Q: The target is a Toprim domain-containing protein from Geodermatophilaceae: MTDTDRQAAGRRTAEELLHLLTREDAAGVQRLLAGLPGIRDLVFVGAGLTAVARAEARRLPPAQRAQANTRQLRLGSLRDAHRDDPEGLRTWLRRAGDEVLLIRSQQAVADRLTG

The starting nanobody is: QVQLVESGGGLVQPGGSLRLSCAASGRTLYYYVDNWVRQPPGKGLEWVSGINLHGTIPTYADSVEGRFTIIRDNDKKMVYLQMTSLKTEDTAVYYCARTPTREDNEVYEGQGTQVTVSS

Every structure and every verdict on binding here comes from prediction, not measurement.

Numbering each chain sequentially, what do the binder substitutions T101I and E106T do?

A: The pair is predicted to bind more tightly and becomes the incumbent, the design that further substitutions build on. Binder I101 keeps threonine's contact with target L101 and also reaches target T22, while position 106 makes no lasting contact either way. Added hydrophobic packing is a plausible cause, though neither substitution is tested alone.

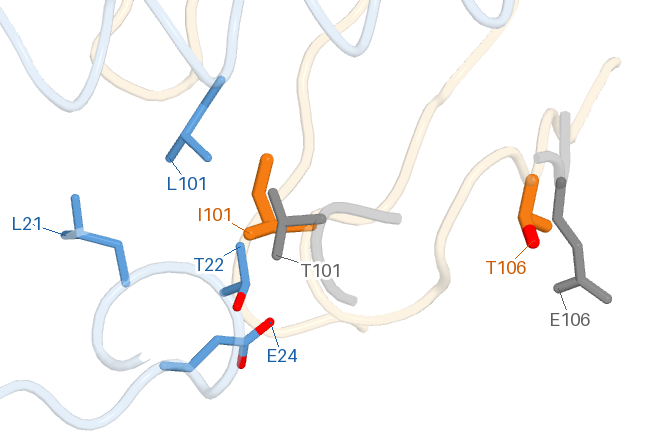
T101I and E106T, with old side chains gray, new ones orange, and target L21, T22, E24 and L101 blue. Throughout, dashed lines are the polar contacts of just the one model drawn; the text follows the consensus of the predictions, so the two can differ.

Q: How does R102D fare?

A: Predicted affinity is lower, so arginine stays. Binder R102 rests against target E24, whereas aspartate brings a negative charge close to that glutamate, which probably repels it in this pose.

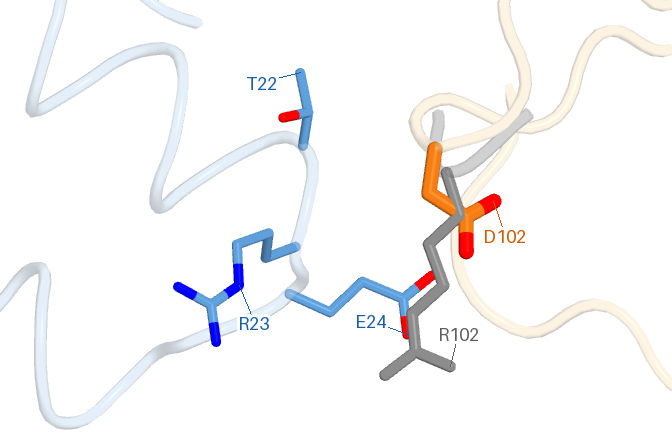
R102D beside target T22, R23 and E24.

Q: What about N35L?

A: It is predicted to bind far more weakly and is dropped. Binder N35 hydrogen-bonds to target S105 and lies against V109. Leucine cannot make that bond, which may matter, but the variant has no reliable modelled placement to confirm it.

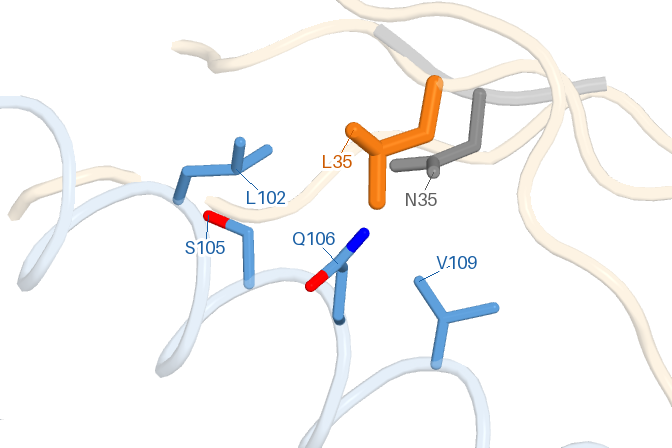
N35L with target L102, S105, Q106 and V109.

Q: And R102D together with N105L?

A: Predicted affinity falls far below the incumbent's. Binder position 102 trades its contact with target E24 for a glancing one with T22. Binder L105, like the asparagine, only skims the target near A108. Binder V107 even gains contact with target R112, so the contacts hardly account for so large a loss.

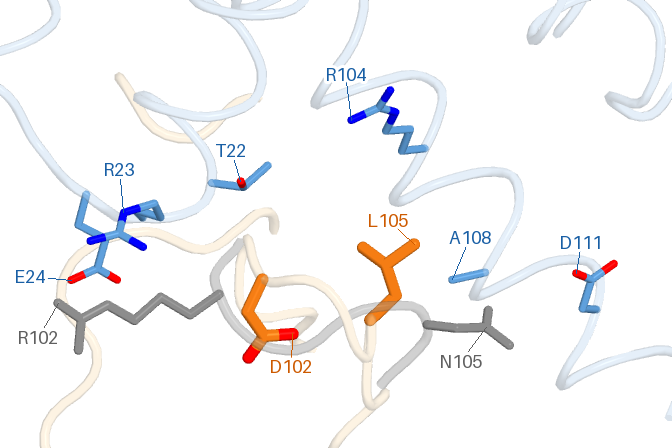
R102D and N105L with target T22, E24, R104, A108 and D111.

Q: What happens with V107T?

A: Binding is predicted to be much weaker, and valine is retained. Binder V107 sits against A108 and V109 on a target helix, and threonine only brushes them. Replacing a methyl with a hydroxyl seems to loosen a nonpolar contact that this incumbent relies on.

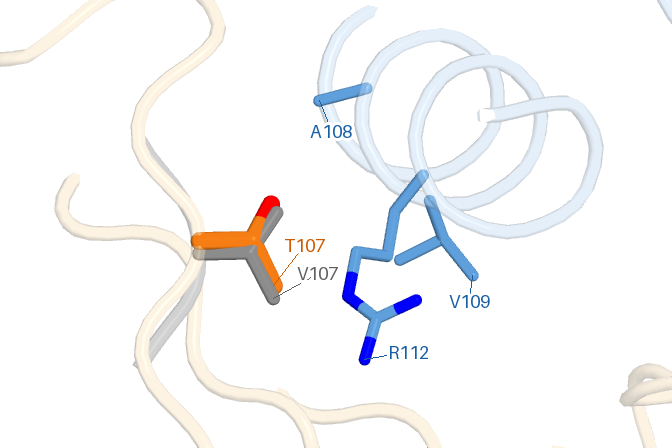
V107T near target A108, V109 and R112.

Q: This round combines H54N and T99S. What is the result?

A: The variant is predicted to bind much more weakly, so the incumbent stands. Binder H54 hydrogen-bonds to target D98, which asparagine scarcely reaches. Binder S99 still touches target S105 but lacks threonine's hydrogen bond to it. Elsewhere, binder V33 gains contact with target L102 and binder V107 loses target V109. Either missing bond could contribute.

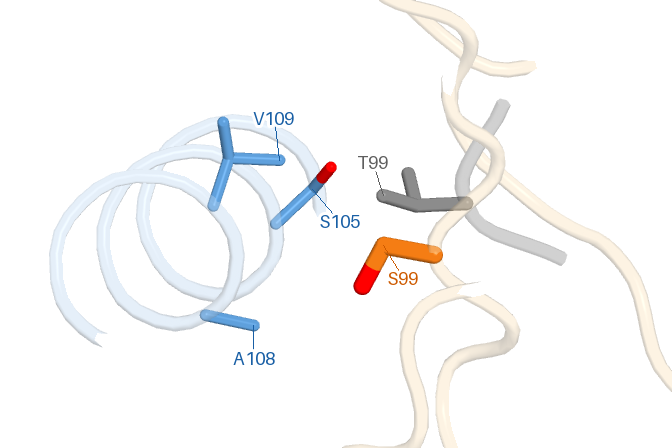
T99S with target S105, A108 and V109.

Q: What comes of I51M, T99I and R102H?

A: Predicted affinity is far lower, and none is kept. In the incumbent, binder I51 grazes target L102, binder T99 bonds to target S105, and binder R102 meets target E24. Isoleucine has no hydroxyl for the S105 bond, but the new complex is too uncertain to read, and no single substitution can be blamed.

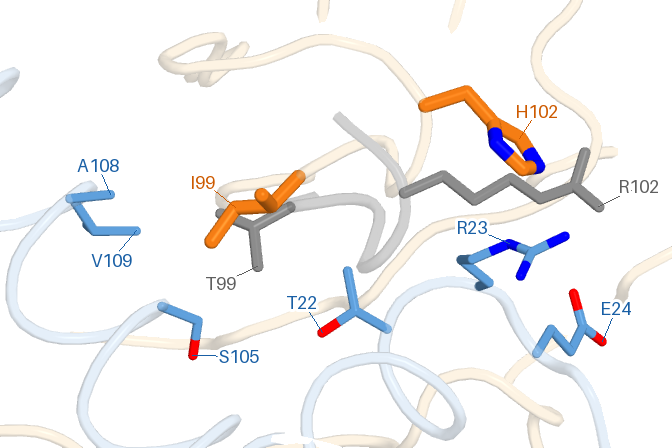
T99I and R102H with target E24, S105 and their neighbours.

Q: How about P100V, I101F and R102D?

A: This combination is predicted to bind far more tightly and becomes the incumbent. Binder F101 keeps target T22 and L101 and adds R104 and S105. Binder D102 gives up target E24, and position 100 has no persistent contact before or after.

Binder Y31 now settles against target L21 and T22, with a backbone-to-backbone hydrogen bond to T22. Meanwhile the bonds from binder H54 to target D98 and from binder T59 to target Q106 disappear. Removing a rigid proline may let the loops reseat, but this round cannot apportion the credit.

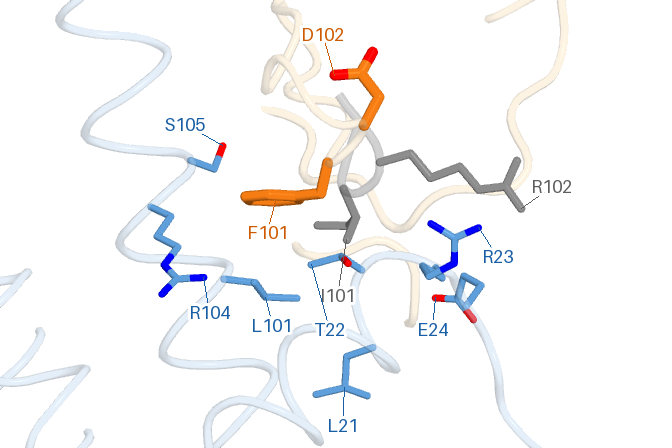
I101F and R102D with target L21, T22, E24, L101, R104 and S105.

Q: What does L29G do?

A: Predicted affinity is essentially unchanged, and leucine stays. Both residues make only fleeting contact with target R23 and E24, so there seems little to lose.

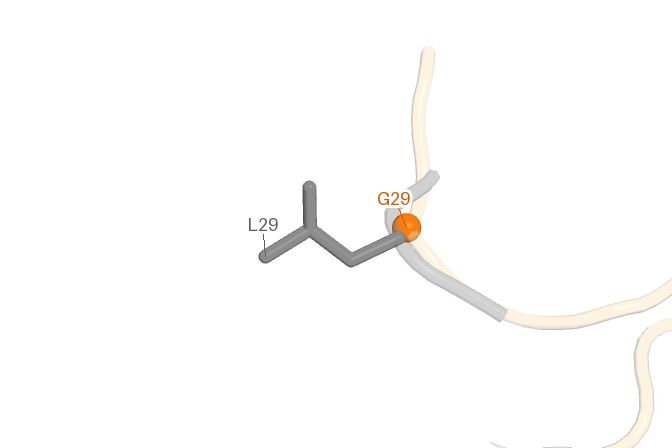
L29G, with no target residue near enough to be drawn.

Q: And L29E at the same site?

A: It is predicted to bind about as tightly as the incumbent, which remains. Glutamate likewise only skirts target R23 and E24, probably too loosely for its charge to count.

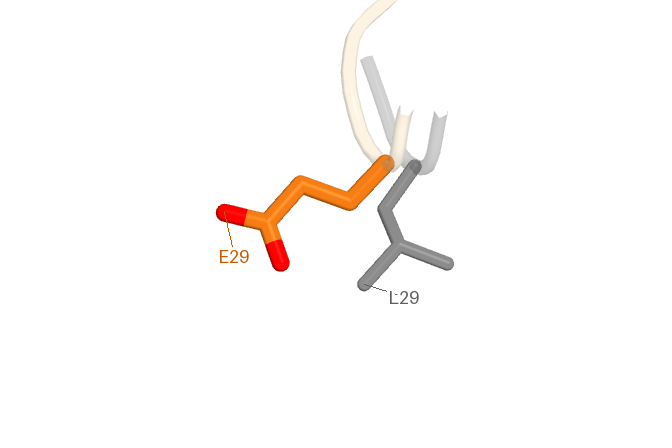
L29E, with no target residue within drawing range.

Q: What is the effect of L53S?

A: Predicted binding holds level, and the substitution is not adopted. Binder L53 leans on target E24, while the shorter serine hardly reaches it. That contact apparently contributes little.

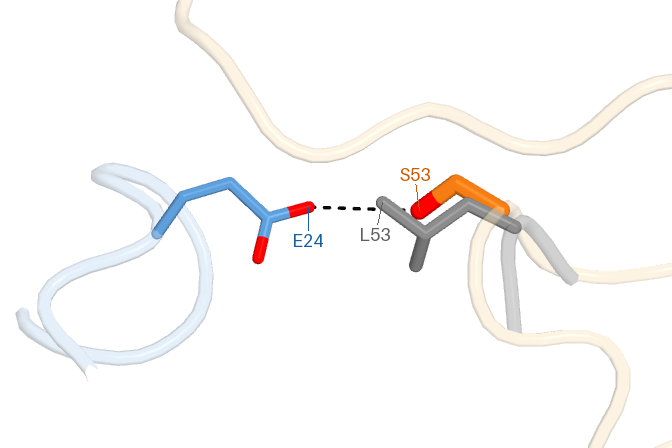
L53S beside target E24.

Q: What does V107T do on this incumbent?

A: This time predicted affinity is about the same, though valine stays. Binder V107 now lies against target A108 and R112. Threonine only grazes A108, and binder T99 loses its hydrogen bond to target S105. The contacts do not explain why these losses are tolerated, but the substitution's cost evidently depends on the surrounding loop.

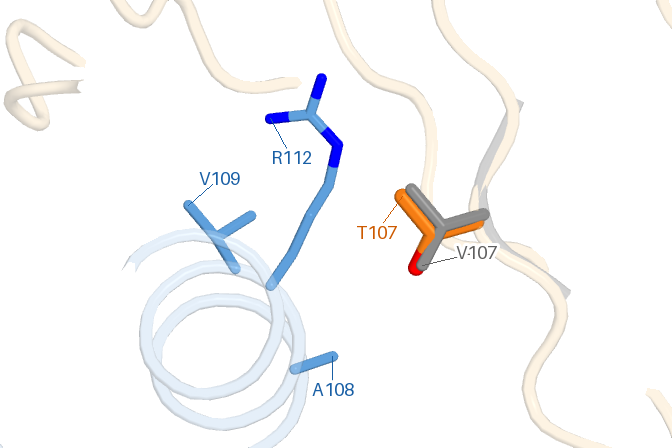
V107T with target A108, V109 and R112.

Q: How do H54V and I57R fare together?

A: They are predicted to bind far more weakly and are set aside. Binder I57 covers target D98, E99 and L102. Arginine forms a salt bridge with D98, but gives up the other two and brings its positive charge near target R95. Binder V54 loses histidine's faint contacts with target E24 and D98.

Despite some new contacts elsewhere, binder Y31, V33 and V37 lose their packing with target D98, L102 and L113, respectively. Repulsion and disturbed packing may outweigh the salt bridge, although the two substitutions are not separated.

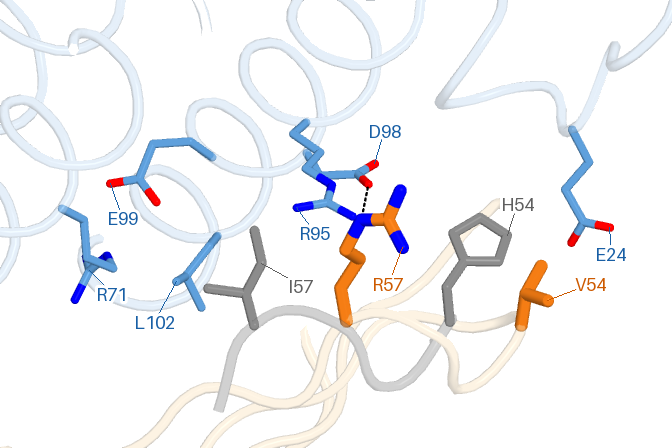
I57R and H54V with target E24, R95, D98, E99 and L102.

Q: What about Y30N with F101Y?

A: Predicted affinity is lower, leaving the incumbent in place. Binder N30 loses tyrosine's light touch on target T22, R23 and E24. Binder Y101 hydrogen-bonds to the backbone of target L101 but lets go of R104 and S105. Binder H54 and T59 regain their hydrogen bonds, while binder Y31 loses its hold on target D98 and L101. The exchange appears unfavorable, and either substitution could be responsible.

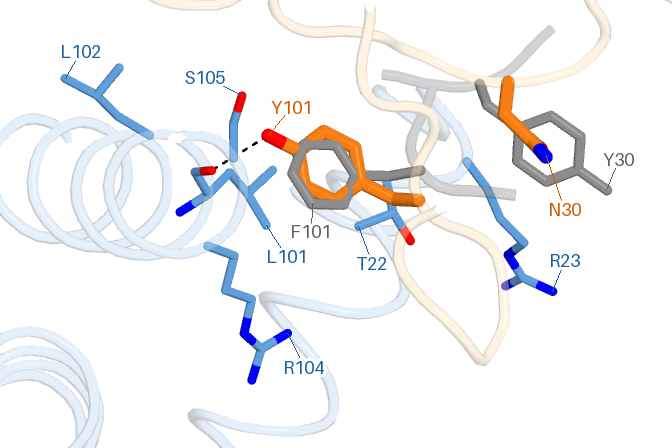
F101Y and Y30N with target T22, R23, L101, R104 and S105.

Q: And T59L with F101W?

A: Much weaker binding is predicted, so neither is kept. Binder L59 retains contact with target R71 and adds L102 and Q106. Binder W101 keeps phenylalanine's partners and adds a hydrogen bond to the backbone of target L101. These gains do not explain the drop, though the extra bulk might strain the fit.

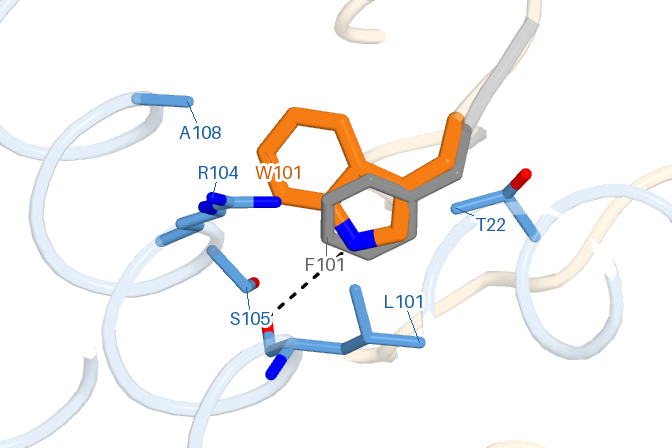
F101W with target T22, L101, R104, S105 and A108.

Q: What does F101I give?

A: It is predicted to bind more tightly and becomes the incumbent. Binder I101 loses target T22 but holds L101, R104 and S105, and binder Y30 gains a hydrogen bond to target R23. An aromatic ring thus appears unnecessary here.

This design differs from the earlier lone R102D variant only by P100V. That points to valine as a source of the large predicted gain, perhaps through loop shape.

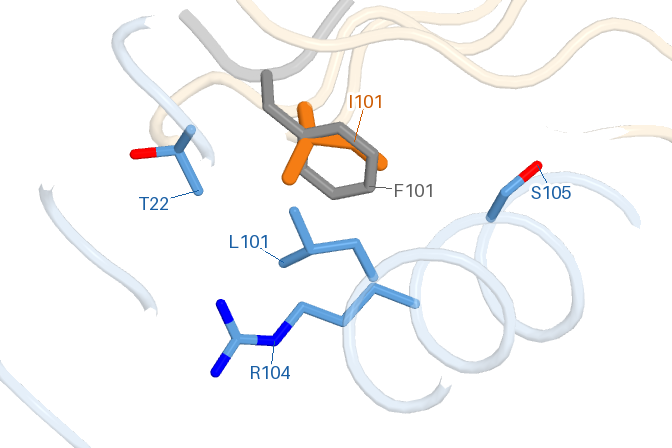
F101I with target T22, L101, R104 and S105.

Q: Which design ranks highest overall?

A: The one carrying P100V, T101I, R102D and E106T, which is predicted to bind far more tightly than the start and has a confidently modelled interface: QVQLVESGGGLVQPGGSLRLSCAASGRTLYYYVDNWVRQPPGKGLEWVSGINLHGTIPTYADSVEGRFTIIRDNDKKMVYLQMTSLKTEDTAVYYCARTVIDEDNTVYEGQGTQVTVSS

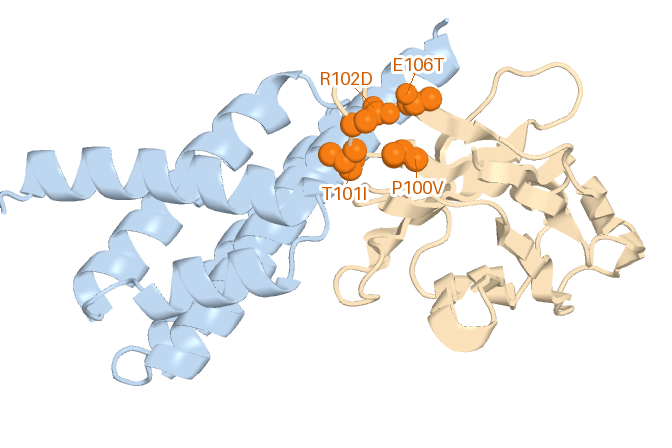
The whole final complex, with the target pale blue, the binder pale orange and side chains that differ from the start as orange spheres.

Q: What does this target want from a binder?

A: The predictions favor a moderately sized hydrophobic side chain at binder position 101, against target L101, R104 and S105, with valine rather than proline before it. Binder tyrosines Y30 and Y31 engage target L21 to R23, and Y31 also bonds to target D98. Nonpolar binder residues line the helices: V33 and I57 at target L102, V37 and L45 at target L113, W47 at target Q64, and V107 at target A108.

They also favor small polar partners for target S105, namely binder N35 and T99. Binder Y60 and D62 hydrogen-bond to target Q67, the former through its backbone, and binder E109 forms a salt bridge with target R112.

Binder positions 29 and 53 tolerate the changes tried. The predictions disfavor leucine at 35 and, depending on the loop, threonine at 107 or an acid held close to target E24. On evidence from combined substitutions only, they also argue against replacing T99, arginine at 57, and tyrosine or tryptophan at 101.